# Fitting a minibinder to an Intrasporangium protein tyrosine phosphatase

How can a small helical protein grip a surface where greasy side chains sit beside acidic ones and exposed backbone? Nonpolar groups favor burial, while polar groups need new partners when they give up water. This is the problem posed by a site on a protein tyrosine phosphatase from Intrasporangium.

Target sequence: MAEGDVRFRVLTVCTGNICRSPAAERLIRRVWVDGAAGVEVVSGGTHAMVGEPIQISMAHLLEQSGAYSGEFCAQLLTPQLVERADLVLGMTRRHRAAAVALGPAATGRTFTLREFARLVADGAAEFEPTEDRVESLRRVVELAGSRRRAVLDPAVDDIADPYGRDLEAYHLAFTEISRAVDLVGRVLEGLPVSDPRVVGPAAPSPEEAPPGRRSWGRRRR

The binder has 67 residues, with a short opening loop and two helices.

Starting binder: MKIRNKEEKERFKKLYERYLKALIKRMERAKEQLKNGEISEEEAKKELKHYKKKILEVLKLYYELFQ

Backbone model:
Amino acid sequence: MAEGDVRFRVLTVCTGNICRSPAAERLIRRVWVDGAAGVEVVSGGTHAMVGEPIQISMAHLLEQSGAYSGEFCAQLLTPQLVERADLVLGMTRRHRAAAVALGPAATGRTFTLREFARLVADGAAEFEPTEDRVESLRRVVELAGSRRRAVLDPAVDDIADPYGRDLEAYHLAFTEISRAVDLVGRVLEGLPVSDPRVVGPAAPSPEEAPPGRRSWGRRRR
Amino acid sequence: MKIRNKEEKERFKKLYERYLKALIKRMERAKEQLKNGEISEEEAKKELKHYKKKILEVLKLYYELFQ
């Protein structure tokens, strides 16, 4: 896609840019974009393994799900990548913070992936799908931003680094990414978001639960 | 990463072959960068060793899945 044709950019962020953020990039490209004009999805790493392809286990899981894993070179996260993005998605809170540090003006459009999915799902009843995917994406970013609470920043939103660990670590990270991407995809299509097993638990809003109560089973990943 | 049938086996065999080609291409790039003076001999040696190790790891998986 030529630079002048892009109307909406999604940037995913992790550390090495070979496992988590490439998986998110390719799943988002398949699920949210699916060939729609005007949308670009890219990824970067805070300490990228520059030039490397997607890690082979992740590439396998992507292809098994129907997403393309080829034609990829890991790249460093830069201020320019952050500034050009209309939506920035960190795989962890640390990755979100790193993106904000590089581009503070992007704060309002920078989330963790699981945070974003939860906020979009929580606001799904307020969302009306449109034929224009660029406009739909702008609206879900605005929706997520309007629902964010500064005091809620749960560790369970972090997607753990699978690199160098066993195959179960890769499967878990992939599943968490896929579930979050699919949840937003369902909202974009006007489909129900009623299966809590797909999303995993989200931290409740301050109005829904007292501080310190945990309703979710997962911790830092 | 279980392969369940003949069609899936052929599909993933192509994935691993494409992946190996991508690693080899990166080694070739490092050799070219050395010739062009873009990286030092030490940097090139490190890059080649890194990708040779990754190629061996992928080949091991390839034989385990497709033998």
């Amino acid at each position: 896609m030529a630079e002048g044709d892009v109307r909406f950019r999604v940037l995913t962020v992790c550390t090495g840019n070979i496992c988590r953020s490439p998986a998110a990039e390719r799943l988002i490209r398949r699920v949210w974009v699916d060939g729609a004009a005007g949308v670009e999805v890219v990824s970067g790493g805070t300490h990228a393994m520059v030039g490397e392809p997607i890690q082979i286990s992740m590439a396998h899981l992507l292809e098994q799900s129907g997403a393309y894993s080829g034609e990829f070179c890991a790249q460093l996260l830069t201020p320019q990548l952050v500034e050009r993005a209309d939506l920035v998605l960190g795989m962890t809170r640390r990755h979100r913070a790193a993106a904000v540090a590089l581009g503070p003006a992007a704060t309002g459009r920078t989330f963790t992936l699981r945070e974003f999915a939860r906020l979009v799902a929580d606001g799904a009843a307020e969302f009306e799908p449109t034929e224009d995917r660029v406009e739909s994406l702008r609206r879900v970013v605005e929706l997520a931003g309007s629902r964010r609470r500064a005091v809620l920043d749960p560790a369970v939103d972090d997607i753990a680094d699978p690199y160098g660990r066993d195959l179960e670590a890769y499967h878990l990270a992939f599943t968490e990414i896929s579930r979050a991407v699919d949840l937003v995809g369902r909202v974009l299509e006007g489909l129900p978001v009623s299966d809590p097993r797909v999303v995993g638990p989200a931290a409740p809003s301050p109005e829904e639960a007292p501080p310190g109560r945990r309703s979710w089973g997962r911790r830092r990943r | 990463m279980k392969i369940r049938n003949k069609e899936e086996k052929e599909r993933f065999k192509k994935l691993y072959e494409r992946y190996l080609k991508a690693l080899i291409k990166r080694m070739e790039r490092a050799k070219e960068q050395l010739k062009n003076g873009e990286i030092s001999e030490e940097e090139a040696k490190k890059e080649l060793k890194h990708y040779k190790k990754k190629i061996l790891e992928v080949l091991k998986l390839y034989y385990e899945l497709f033998q």

All structures here, and all verdicts on whether a change strengthens, weakens or maintains binding, come from computation rather than measurement. Each round makes replacements in the parent, meaning the best binder so far.

## Round 1

Q: In the binder's second helix, K54 lies against the target's E52 and forms a salt bridge with it. What does K to R at position 54 do?

A: It is expected to enhance affinity, and the variant becomes the parent. R54 keeps the salt bridge. Binder L15 now meets target I56, while binder R26 and Y51 gain hydrogen bonds to the target's V50 backbone and E52, respectively. Binder Y19 loses its bonds to the backbone of target I54 and I56. Since the charge is unchanged, the benefit may come from this wider rearrangement.

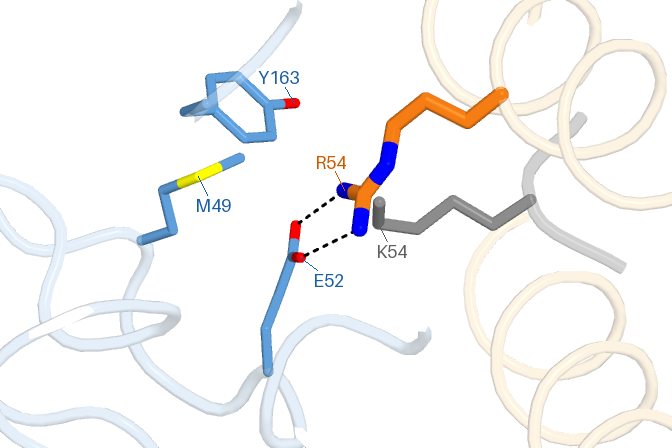
K to R at position 54, with the old side chain in gray, the new one in orange, and target M49, E52 and Y163 in blue. Each close-up shows one of several predicted models, with close polar atoms joined by dashes; the text goes by what most predictions agree on, which may be fewer bonds.

## Round 2

Q: R26, in the binder's first helix, touches target E52 and hydrogen-bonds to the backbone of target V50. How does R to K at position 26 fare?

A: The variant is predicted to bind worse, so the parent stays. K26 bonds to the backbone of target G51 instead and leaves E52, while binder Y19 trades target Q55 for I54 and A59. These mixed changes do not clearly explain the loss.

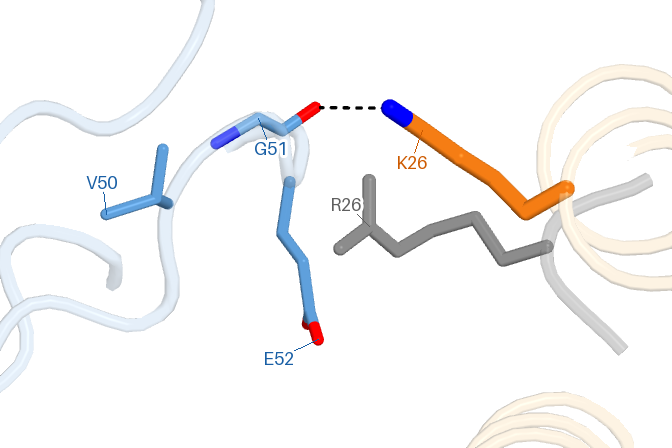
R to K at position 26, beside target V50, G51 and E52.

## Round 3

Q: Binder E8 and L65 only graze target Q64 and H60, respectively, while binder R26 engages target V50 and E52, and binder R54 pairs with E52. What follows from E to Q at position 8, R to I at position 26, R to K at position 54 and L to A at position 65?

A: The combination comes out far behind in the prediction and is dropped. I26 touches target E52, but its side chain cannot hydrogen-bond, and K54 retains the salt bridge. The binder shifts, its R18 pairing with target E63 and its M1 leaving target S57, L61 and L167. Undoing round 1 probably contributes, although no replacement can be blamed alone.

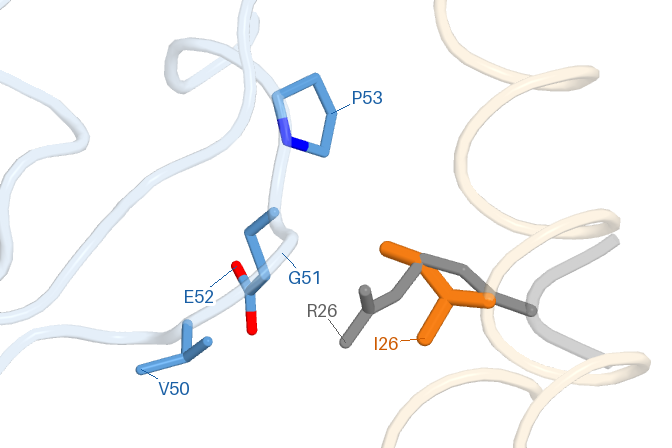
R to I at position 26, with target V50, G51, E52 and P53.

## Round 4

Q: Binder R54 forms a salt bridge with target E52. What is the effect of R to Y at position 54?

A: It is expected to reduce affinity sharply, and R54 stays. The tyrosine only skims target E52, I54, Q55 and I56. Binder L15 loses target I56, and binder R26 loses its bond to target V50, both gains of round 1. The long, rigid side chain may fit poorly here, unsettling its neighbors without making a firm contact of its own.

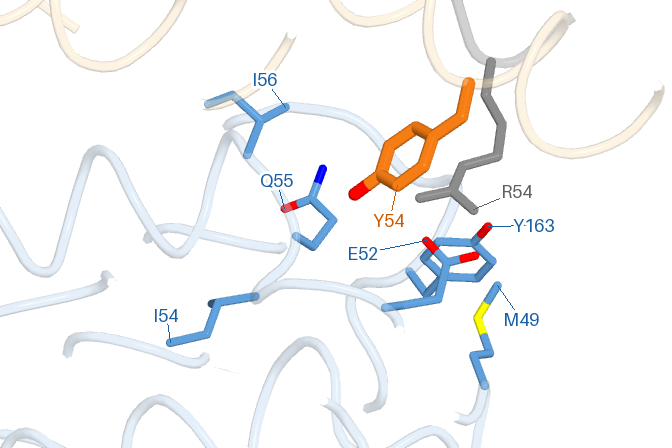
R to Y at position 54, among target E52, I54, Q55, I56 and Y163.

## Round 5

Q: L23, in the parent's first helix, makes no consistent contact with the target. What happens with L to W at position 23?

A: This variant is predicted to bind better and becomes the parent. W23 rests against target E52 and P53. Binder Y19 regains target I54, backbone bond included, and exchanges Q55 for A59. Binder R11 loses a salt bridge to target E63, and binder Y16 loses its packing against target H60. The broad indole probably spans a gap that leucine cannot, and proline is a good partner for an aromatic face.

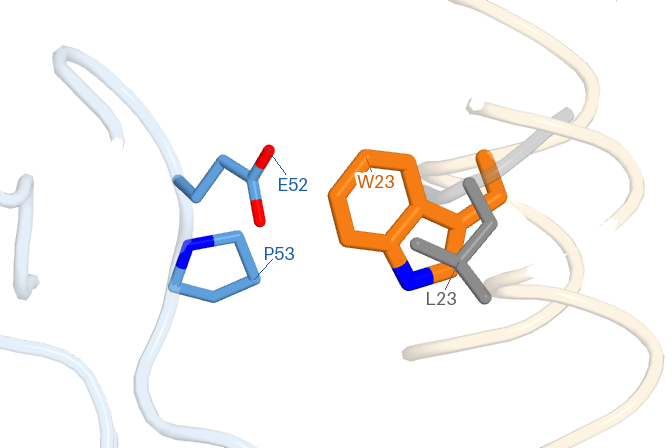
L to W at position 23, next to target E52 and P53.

## Round 6

Q: Near the end of the second helix, binder E64 brushes target L167. Does E to I at position 64 matter?

A: Predicted binding is about the same, and the parent is kept. I64 settles against target L167, but binder I3 loses contact with target H60. The two changes may offset each other.

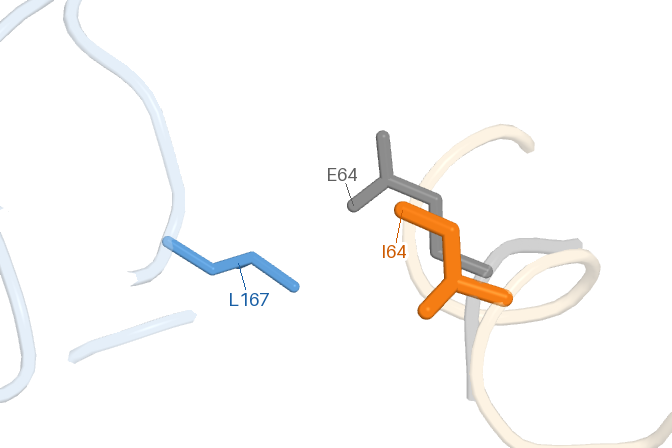
E to I at position 64, near target L167.

## Round 7

Q: Binder L15, in the first helix, sits against target I56 and A59. What comes of L to D at position 15?

A: The replacement is expected to hurt badly and is discarded. The binder can no longer be placed reliably on the target, so there are no new contacts to interpret. A likely cause is the cost of stripping water from a carboxylate beside nonpolar side chains that cannot pair with it.

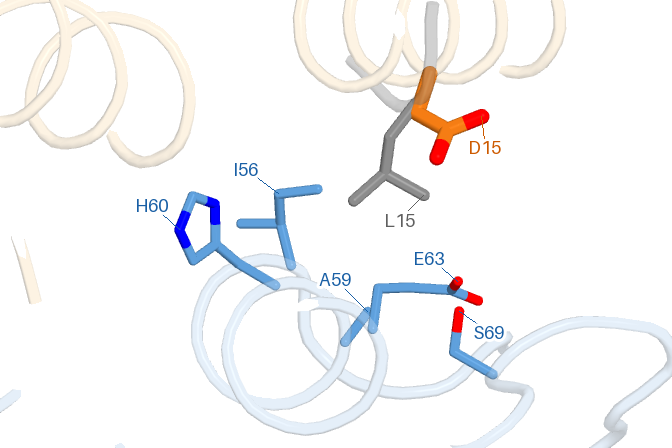
L to D at position 15, with the variant overlaid on the parent's pose near target I56, A59 and H60.

## Round 8

Q: Binder R11 hydrogen-bonds to the backbone of target E63, binder L65 grazes target H60 and L167, and binder N5 and A22 have no lasting contacts. What about N to T at position 5, R to H at position 11, A to F at position 22 and L to V at position 65?

A: The set comes out ahead in the prediction, and all four replacements pass into the new parent. H11 lies against target E63 and hydrogen-bonds to it, F22 meets target P53, and V65 meets target H60. T5 still has no regular partner. Closer packing at several places plausibly explains the gain, but the credit cannot be divided.

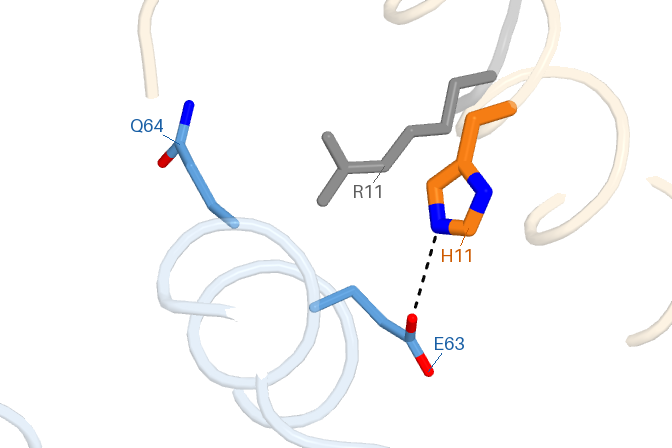
R to H at position 11, with target E63 and Q64.

## Round 9

Q: Binder R54 now touches and hydrogen-bonds to target Y163, as well as pairing with target E52. How does R to L at position 54 compare?

A: The two designs are roughly level in the prediction, so R54 remains. L54 hardly reaches target E52, but binder E57 gains a hydrogen bond to target Q55 and contact with target I56. These may compensate, and the salt bridge appears dispensable in this parent.

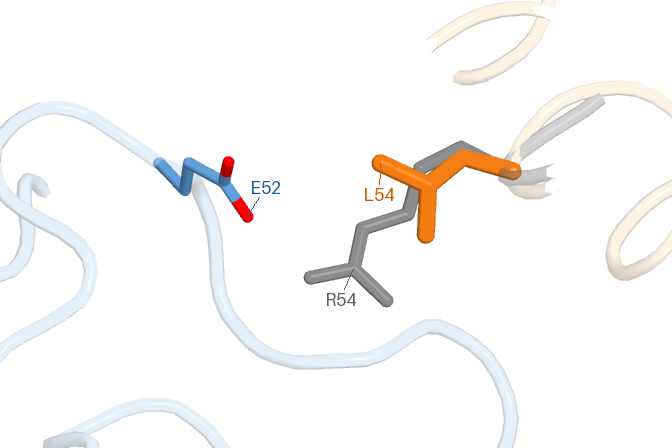
R to L at position 54 near target E52, with the parent overlaid on the new pose.

## Round 10

Q: Binder M1 touches target S57, H60, L61 and L167, and the binder's own L61 touches target I56, S57 and L167. Binder Y16 meets target I56 and bonds to H60, while binder Y19 covers target P53, I54, I56 and A59 and bonds to the I54 backbone. What results from M to E at position 1, Y to Q at position 16, Y to V at position 19 and L to N at position 61?

A: The variant is predicted to bind far worse and is set aside. No dependable bound arrangement emerges. Removing two aromatic rings and making two greasy side chains polar probably dismantles the nonpolar cover over target I56 and L167, though the individual costs are unknown.

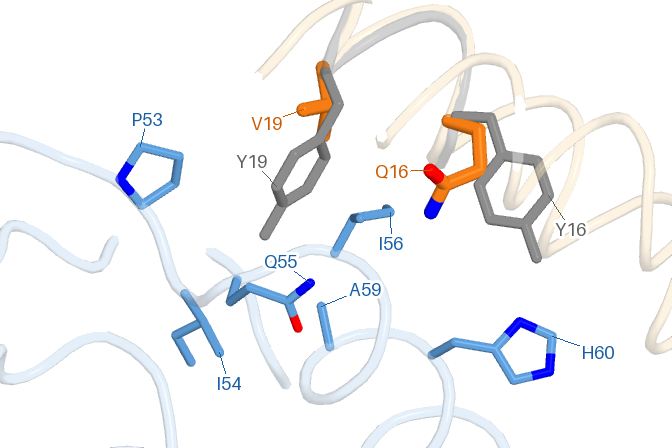
Y to V at position 19 and Y to Q at position 16, overlaid on the parent's pose near target P53, I54, I56, A59 and H60.

## Round 11

Q: Binder F12 contacts target H60, E63 and Q64, and binder R54 engages target E52 and Y163. Binder V58 and L61 both meet target I56, with the leucine also reaching S57 and L167. What do F to I at position 12, R to E at position 54, V to I at position 58 and L to M at position 61 do together?

A: They are expected to reduce affinity, and the parent stands. I12 keeps only target H60, M61 loses target L167, and I58 still meets target I56. E54 puts a negative charge near target E52. Repulsion and lost packing may both contribute, outweighing gains such as a hydrogen bond from binder E8 to target Q64.

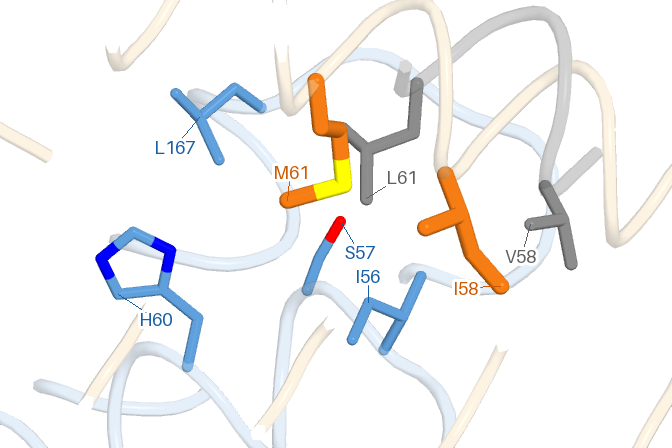
L to M at position 61 and V to I at position 58, with target I56, S57, H60 and L167.

## Round 12

Q: With binder L15 still against target I56 and A59, what does L to M at position 15 do?

A: Expected affinity hardly moves, and L15 is retained. M15 contacts target A59 and H60. Set beside the aspartate of round 7, this suggests that nonpolar character matters more here than exact shape.

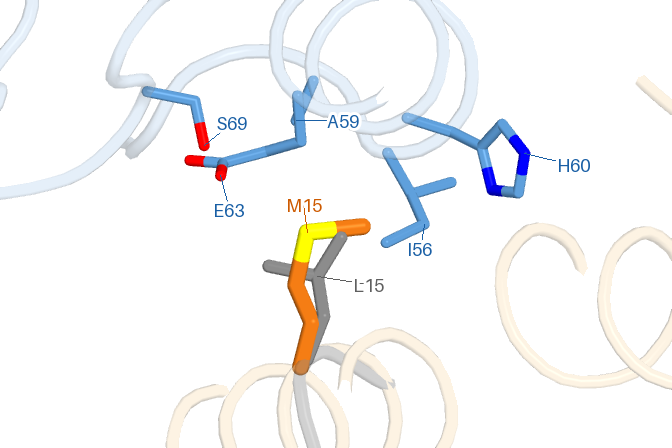
L to M at position 15 near target I56, A59 and H60, with the parent overlaid on the new pose.

## Round 13

Q: In this parent, binder R26 hydrogen-bonds to the backbone of target G51. What follows from R to L at position 26?

A: The variant is predicted to bind about as well, and the parent is unchanged. L26 has no persistent target contact. The contrast with lysine in round 2 is not clearly explained, although binder F22 and W23, both added since, may now hold this target loop well enough.

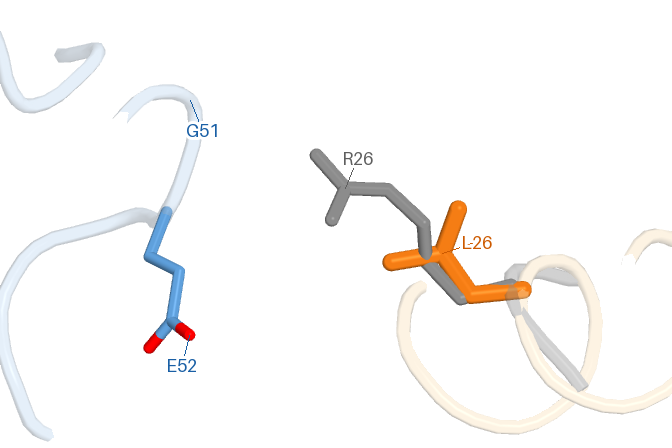
R to L at position 26, beside target G51 and E52.

## Round 14

Q: Binder F22 rests on target P53. How does F to L at position 22 turn out?

A: The prediction is close to a tie, so F22 stays. L22 also reaches target P53, and binder H50 gains packing against target E52. An aliphatic side chain apparently serves here about as well as a ring.

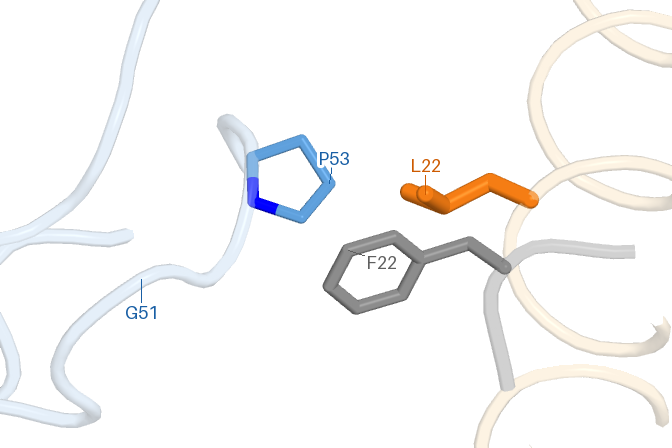
F to L at position 22, with target G51 and P53.

## Round 15

Q: Binder F12 touches target H60, E63 and Q64, and binder Y16 meets target I56 and bonds to H60. Binder R54 engages target E52 and Y163, while binder E64 skims target L167. What is the effect of F to Y at position 12, Y to F at position 16, R to L at position 54 and E to Q at position 64?

A: This set comes out behind in the prediction and is not kept. Y12 adds a bond to the backbone of target Q64, but binder K2 loses its bond to that residue, and binder M1 leaves target S57. F16 keeps target I56 but lacks the hydroxyl that bonded to H60. L54 and the binder's Q64 make only glancing contacts. Because L54 alone is neutral in round 9, suspicion falls on the other replacements, especially at 12 and 16, without isolating either.

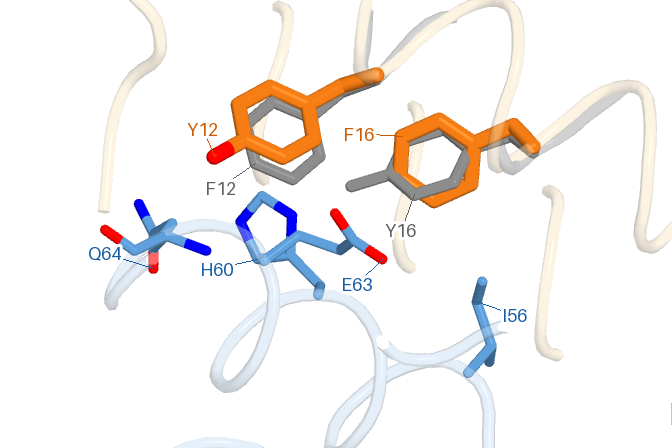
F to Y at position 12 and Y to F at position 16, with target I56, H60, E63 and Q64.

## Round 16

Q: In the opening loop, the backbone of binder K2 hydrogen-bonds to target Q64. What happens with K to Q at position 2?

A: It is expected neither to help nor to hurt, and K2 remains. Q2 makes the same bond, presumably because a main-chain interaction depends little on the side chain.

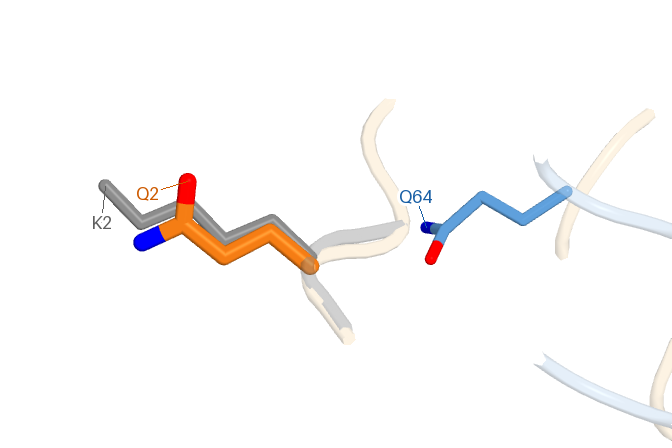
K to Q at position 2, near target Q64.

## Round 17

Q: Binder R54 pairs with target E52 and both touches and bonds to target Y163. How does R to H at position 54 fare?

A: Predicted affinity is essentially unchanged, and the parent stays. H54 gives up the salt bridge but preserves both interactions with target Y163. Binder H50 gains packing against target E52, while binder L61 loses target S57. Again, this parent seems not to need a positive charge here.

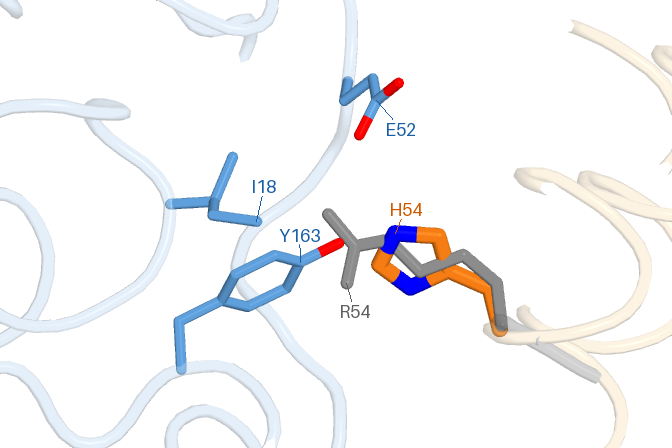
R to H at position 54 near target I18, E52 and Y163, with the parent overlaid on the new pose.

## What this target wants from a binder

The best design is the one from round 8, which is predicted to bind far better than the starting binder. Its new residues are T5, H11, F22, W23, R54 and V65.

Final binder: MKIRTKEEKEHFKKLYERYLKFWIKRMERAKEQLKNGEISEEEAKKELKHYKKRILEVLKLYYEVFQ

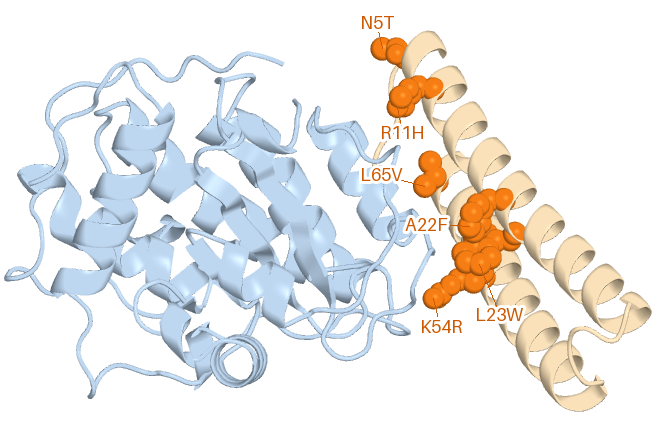
The whole final complex, with the target in pale blue, the binder in pale orange and the side chains that differ from the start as orange spheres.

The predictions favor a nonpolar cover over target I56 and A59, supplied by binder L15, Y16, Y19, V58 and L61, with methionine also acceptable at 15. The tyrosines add hydrogen bonds to target H60 and the I54 backbone. Binder M1, I3, F12 and V65 gather around target H60, while binder H11 and the K2 backbone offer polar partners to target E63 and Q64.

At the target's E52 and P53, the clearest predicted gain in packing comes from tryptophan at binder position 23, with phenylalanine or leucine beside it at 22. Arginine is favored over lysine at 26 and 54 in the early parents, but the final design tolerates leucine at either position, or histidine at 54.

The predictions argue against aspartate at 15 and tyrosine at 54. Less directly, because the replacements come in groups, they also disfavor an acid facing target E52, smaller side chains in place of the aromatics at 12, 16 and 19, and polar residues at binder positions 1 and 61.